# Mutating a minibinder against a TRIM16-like protein

A phenylalanine carried on a loop is the landmark of this site, offering a broad aromatic face among many charged side chains. It belongs to the tripartite motif-containing protein 16-like protein of Eupercaria, possibly represented here by a single domain. The binder was a helical protein of 67 residues. All structures and binding outcomes came from computer models, not from measurements.

Target sequence: MAATKDDLRRYWTDLTLDPDTAHPELGLSEDCTEATYLERPPPVPDHPDRFDYWEEVLCRQPLEGRCYWELEWRGEQVCIGVSYKGIARKGDGNETRFGMNQLSWCLDCSVFGFSFWHNDERTDIKAAPSSRIGIFLDHEAGRLSFYTISESVDLIHRVQTTFTEPLYAGFEFYNYGDQVKLFHLKNLE

Starting binder: MEEYRELRREFKERVRELIAYVRRYFGRDPEIAEELEEALKDAYSSRDLEPGIRRLERLEERIEELE

The two are predicted to dock like this:
């Protein structure tokens, strides 16, 4: 099955990062569309929803139905995923880390390629590395698909499962300077 | 932490150097070179640093044996 940009972009969902969830080492742009892993950022107040160990952040929007969004990542390595709202926020356990528990799914992206993670299980992916990623969620069908976006749309990986709660997009950062930029529909070119 | 971050940076730099070495040294045996390069890229992308380091150490030993 071949997806086109037009087919996917019909389901476009503008996402913003939720500053109350962002790990203290993450700097967010004023419009909450960019996150960067910073060396010694200004302190932020404690918050019960803030990830405090792994450098992670969630988006504000609950995702149900059919949703599509695009991002570009930069740096050496980031995780791009979705999670139920109830993912744990505090501490260094697997229950707080995207892809290491039953509440979260993520595509780990690096300069050399991709792997997919859910419930502490890695799936190796044989696809060329890329930095512009499109994500399609069909919540009712239990499908989550990741695409490389260039002149064409190329599938990276597809997950078939059952989703029982609204999902939230989320990201993990590994190295100082790793960055994610969310695109909004108005600013697509 | 700063110590963990620096070790991760050093680990990734070391893996990149070894990939370049494999490309140059094992080019006459492309099947072996491809296998080693793929394994090194897997080590580079490890989410947990300690398993990645252990994987790299085993690969370094294997490369020395094949030389």
């Amino acid at each position: 099955m071949a997806a086109t940009k037009d087919d996917l972009r019909r389901y476009w969902t503008d996402l913003t990062l939720d500053p109350d969830t962002a790990h203290p080492e993450l700097g967010l742009s004023e419009d909450c569309t960019e996150a960067t892993y910073l060396e010694r950022p200004p302190p932020v107040p404690d918050h019960p929803d803030r990830f405090d160990y792994w450098e992670e952040v969630l988006c504000r929007q609950p995702l149900e139905g059919r949703c599509y969004w695009e991002l570009e990542w930069r740096g050496e390595q980031v995780c791009i995923g979705v999670s139920y709202k109830g993912i744990a926020r505090k501490g260094d356990g697997n229950e707080t880390r995207f892809g290491m528990n039953q509440l979260s799914w993520c595509l780990d992206c690096s300069v050399f390629g991709f792997s997919f993670w859910h419930n502490d299980e890695r799936t190796d992916i044989k696809a060329a590395p890329s930095s512009r990623i499109g994500i399609f969620l069909d919540h009712e069908a239990g499908r989550l698909s990741f695409y490389t976006i260039s002149e064409s749309v190329d599938l990276i990986h597809r997950v078939q499962t059952t989703f029982t709660e609204p999902l939230y997009a989320g990201f993990e950062f590994y190295n100082y300077g790793d960055q994610v930029k969310l695109f909004h529909l108005k600013n697509l070119e | 932490m700063e110590e963990y971050r620096e070790l991760r940076r050093e680990f990734k730099e070391r893996v990149r150097e070894l990939i370049a070495y494999v490309r140059r040294y094992f080019g006459r045996d492309p099947e072996i070179a491809e296998e080693l390069e793929e394994a090194l890229k897997d080590a580079y992308s490890s989410r947990d640093l300690e398993p990645g380091i252990r994987r790299l150490e085993r690969l370094e030993e294997r490369i020395e044996e094949l030389e």

In the starting model, the binder's first helix lay against target Q77, Y174 and Y176, and its second against target F112. R47, in the binder loop that followed, reached target W117 and E172. Each variant was built on the best design so far, called the reference, and compared with it. All mutations were in the binder.

1. Applied to the starting design, S45A and D48R were predicted to favor binding. At the end of the second helix, S45 had hydrogen-bonded to target Q77 and S110, whereas alanine only grazed the surface. In the loop, D48 had formed a salt bridge with target R97. The longer, positive arginine instead paired with target D120 and hydrogen-bonded to target N94. These new partners may have outweighed the lost bonds, although neither mutation was tested alone. Both entered the reference.

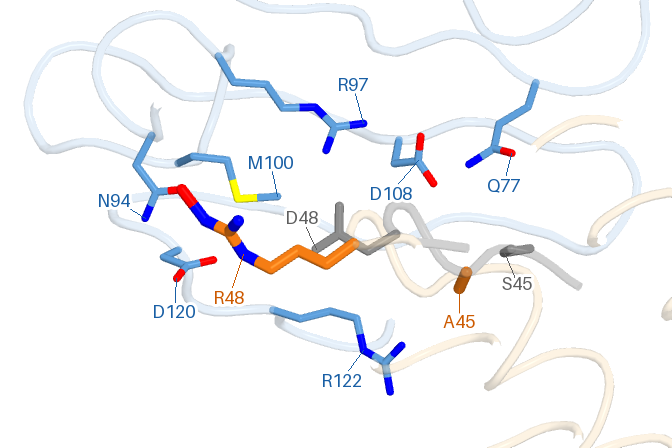
D48R and S45A near target N94, R97, D120 and R122, with old side chains in gray, new ones in orange and target residues in blue. Here and below, any dashes link polar atoms that lie close in one sampled model; the text goes by what most predictions agree on, which may be fewer bonds.

2. With R5K and K12Q applied to the first helix, binding was presumably maintained. Lysine at 5 gave up arginine's hydrogen bonds to target H23 and Y53, kept target Y37 and E55, and added a salt bridge with target E25. Glutamine at 12 still bonded to target Q77, trading packing on target Y174 for a bond to N175. Binder R8 lost several polar contacts. Gains and losses seemed to cancel, and the reference stayed.

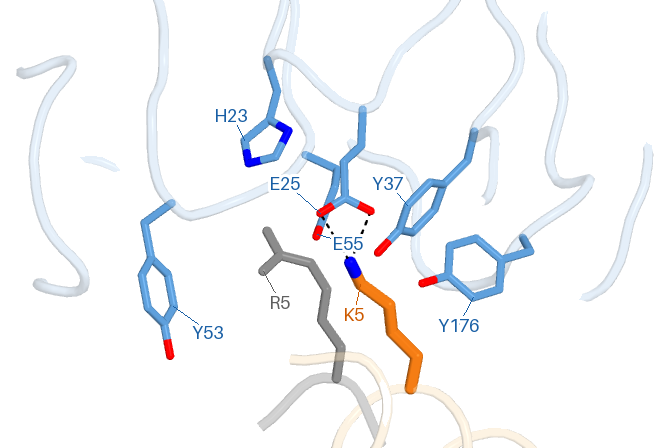
R5K with target H23, E25, Y37 and E55.

3. When K41V and R47K were tested, the prediction came out level with the reference. Valine packed on target F112, as K41 had. Lysine at 47 retained the salt bridge with target E172, the hydrogen bonds to target Y174 and the F98 backbone, and packing on target M100 and W117. Another long, positive side chain could apparently do arginine's job. Neither mutation was kept.

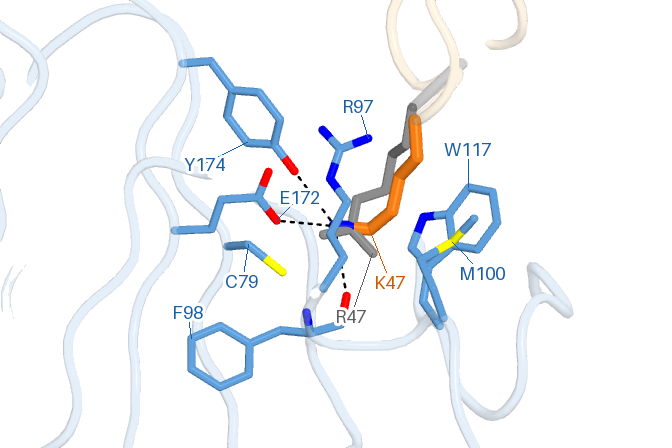
R47K among target F98, M100, W117, E172 and Y174.

4. Once R5I, Y44K and S46E were made, the predicted interaction was severely undermined. No reliable complex emerged, so the new contacts were unknown. Isoleucine could not supply R5's polar bonds, and lysine removed the ring that had rested on target F112 and bonded to target E76. S46 had held no consistent contact. Any of the three might have been responsible, and all were discarded.

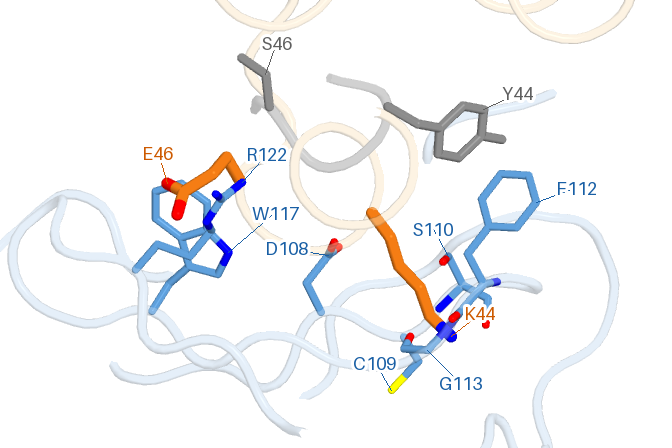
Y44K and S46E laid onto the earlier design's pose, near target D108, S110, F112 and R122.

5. The R5Q, R8I and R48V variant was expected to bind far more weakly than the reference, and its position on the target was uncertain. Binder R5 and R8 had both paired with target E55, and R48 with target D120. Removing three positive charges that faced acidic partners plausibly cost too much, and the variant was dropped.

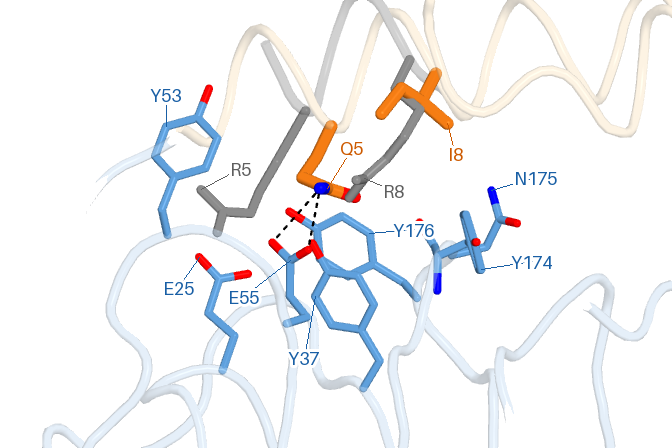
R5Q and R8I near target E25, Y37, E55 and Y174.

6. Applied to the reference, Y4K and K41F favored binding in the model. Y4 had packed on target W54, while lysine formed a salt bridge with target E55 and bonded to the target Y53 backbone. Where K41 had touched only target F112, phenylalanine also covered target G113, F114 and D124. A broad ring seemed suited to that patch, though the gain could have come from either mutation. The pair was carried forward.

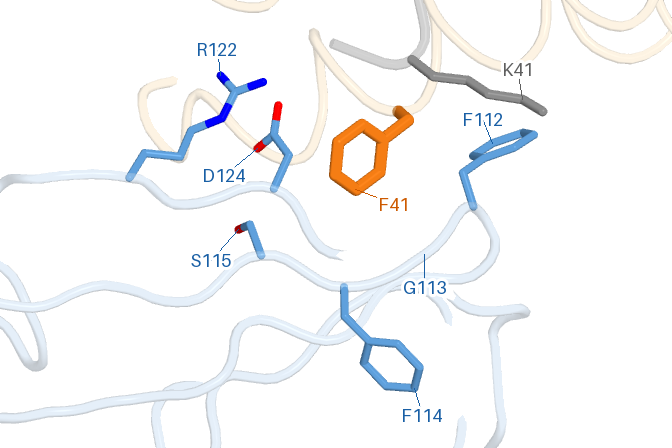
K41F against target F112, G113, F114 and D124.

7. With R5H, E17I and G27E applied, binding was presumably enhanced. R5 had by then been paired with target E25 and bonded to target Y176. The shorter histidine hydrogen-bonded to target E25 and Y37, so a full positive charge appeared unnecessary here. Positions 17 and 27 made no lasting target contact before or after. Binder R55 no longer sat near the like-charged target R122, but the contacts did not clearly explain the gain. This variant became the reference.

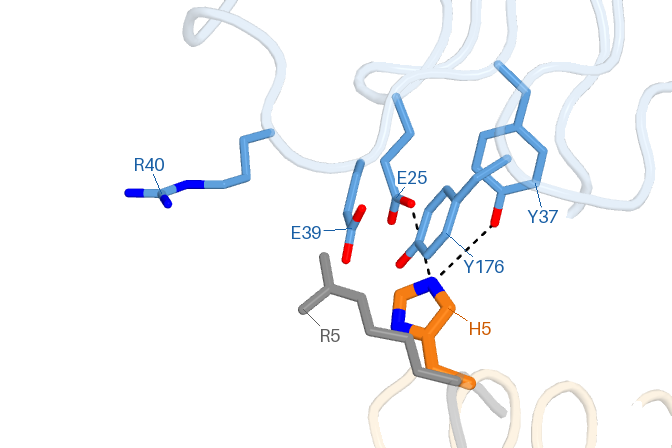
R5H beside target E25, Y37 and Y176.

8. When K12G, D42E and Y44T were tested, the prediction fell far behind the reference. Glycine lost K12's salt bridge with target E76. Threonine still touched target F112 but lost tyrosine's bond to E76 and its packing on target Q77 and S110. Glutamate at 42 kept the salt bridge with target R122 while approaching the negative target D124. Losing both links to E76 and adding a possible repulsion could account for the drop. None was retained.

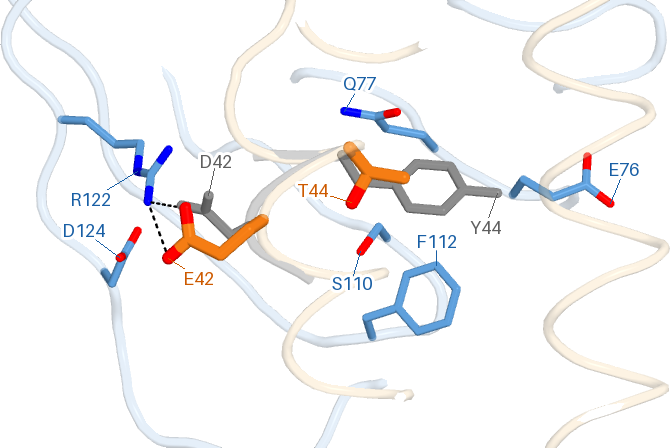
Y44T and D42E with target E76, F112, R122 and D124.

9. Once L40E and R48S were made, the modelled interaction was greatly weakened, with no dependable binding arrangement. Glutamate put a charge where leucine had packed on target F112. Serine was probably too short to replace arginine's packing on target M100, and it could not form the salt bridge with target D120. The reference stood.

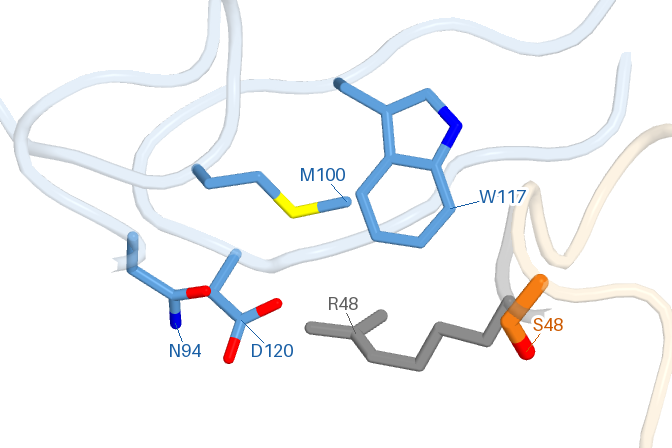
R48S near target N94, M100, W117 and D120.

10. The E37A and A45E variant was predicted to bind much more weakly, and it could not be placed with confidence. Binder E37 had only brushed target F112, while A45 had packed against target R122. A glutamate might seem a good partner for that arginine, but the acidic target D108 and D124 were also nearby. Crowding or repulsion at 45 was a plausible cause, and the pair was set aside.

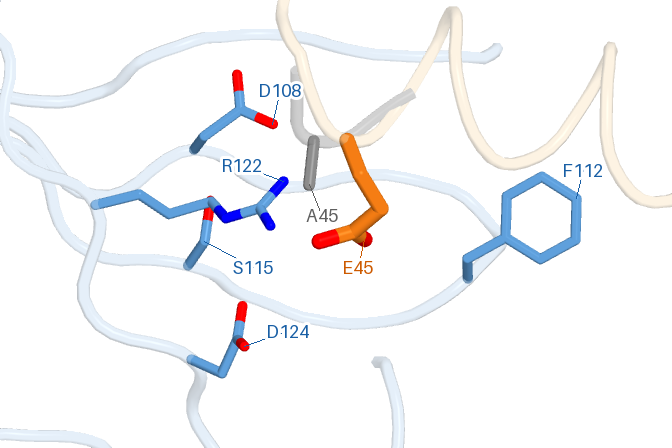
A45E near target D108, R122 and D124.

11. Applied to the reference, F41G and Y44I were predicted to disfavor binding. Glycine gave up nearly all of phenylalanine's packing along target F112 to F114. Isoleucine still packed on target Q77 and F112 but had no hydroxyl for target E76, and binder K12 lost its salt bridge there too. The thinner contact probably explained the decline, and both rings stayed in the reference.

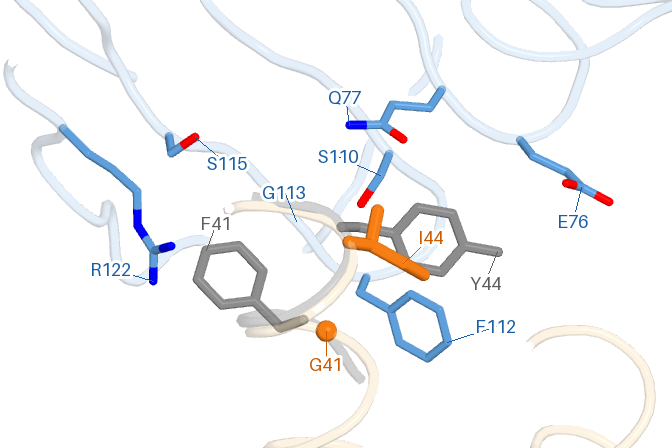
Y44I and F41G around target E76, Q77, F112 and G113.

12. With A45L and R48H applied, binding was presumably much reduced. Despite its size, leucine only skimmed target D108, S110 and W117 and lost alanine's packing on target R122. Histidine stayed on target M100, but its link to target D120 became a hydrogen bond in place of a salt bridge. Binder L40 also lost contact with target F112, hinting that the helix sat less well. Neither mutation was adopted.

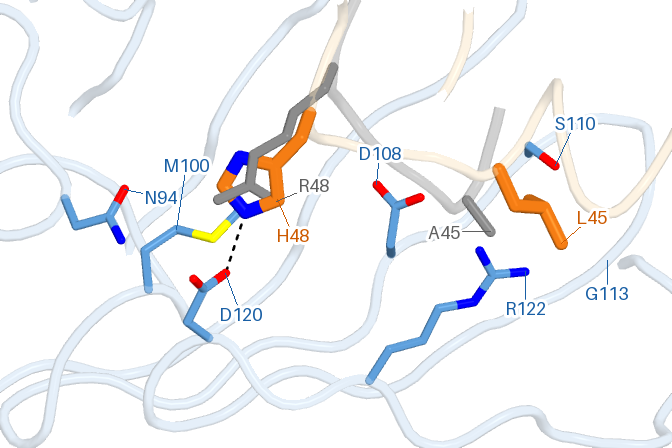
R48H and A45L with target M100, D108, D120 and R122.

13. When L40Y and A45V were tested, the prediction came out far behind the reference and gave no trustworthy complex. Tyrosine was bulkier than the leucine on target F112, and valine added a branch where alanine had met target R122. Either could have crowded the second helix, so this too was only an inference. The reference was unchanged.

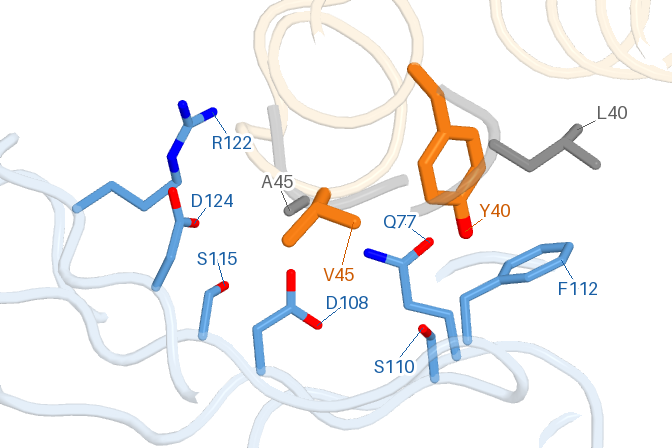
A45V and L40Y near target D108, S110, F112 and R122.

14. Once D42P and R47I were made, the predicted interaction was badly undermined and the binder's placement became uncertain. Proline removed the salt bridge with target R122 and may have distorted the second helix. Isoleucine, unlike the lysine tried earlier at 47, could neither pair with target E172 nor offer a side-chain hydrogen bond. Both were rejected.

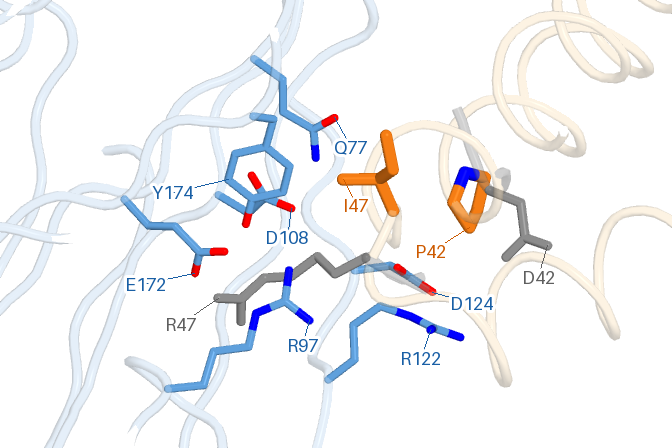
R47I and D42P near target R97, R122, E172 and Y174.

15. The K4H and A45I variant was expected to bind far more weakly than the reference, again without a credible arrangement. Histidine, shorter and mostly neutral, was unlikely to keep K4's salt bridge with target E55. Isoleucine added bulk at 45 beside target R122. Every enlargement of that alanine had fared badly, though always alongside another mutation. The variant was not kept.

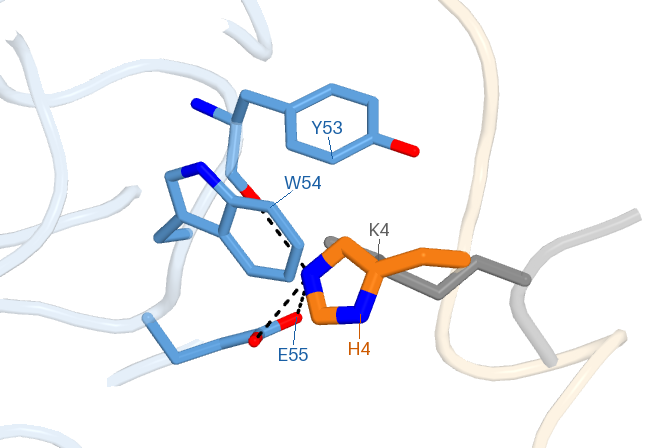
K4H beside target Y53, W54 and E55.

The best design was variant 7, carrying Y4K, R5H, E17I, G27E, K41F, S45A and D48R. It was predicted to bind far better than the start, with a confidently modelled interface.

Final binder: MEEKHELRREFKERVRILIAYVRRYFERDPEIAEELEEALFDAYASRRLEPGIRRLERLEERIEELE

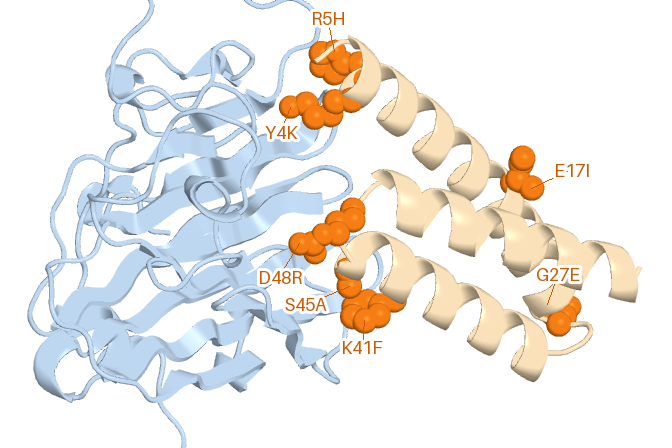
The final complex, with the target in pale blue, the binder in pale orange and side chains that differ from the start as orange spheres.

The predictions favored a binder that surrounded target F112 with hydrophobic side chains: I19, L40 and the rings of F41 and Y44. Binder Y44 and K12 also held target E76, and D42 paired with target R122. The loop called for long, positive residues, with arginine or lysine at 47 for target E172 and arginine at 48 for target D120. On the first helix, the favored pattern was K4 and R8 facing target E55, with a hydrogen-bonding side chain such as histidine at 5. Position 45 appeared best left as small as alanine. Since mutations always came in groups, the warnings applied to combinations: the models disfavored those that enlarged 45, removed the ring at 44, replaced L40 or stripped the loop of a positive charge.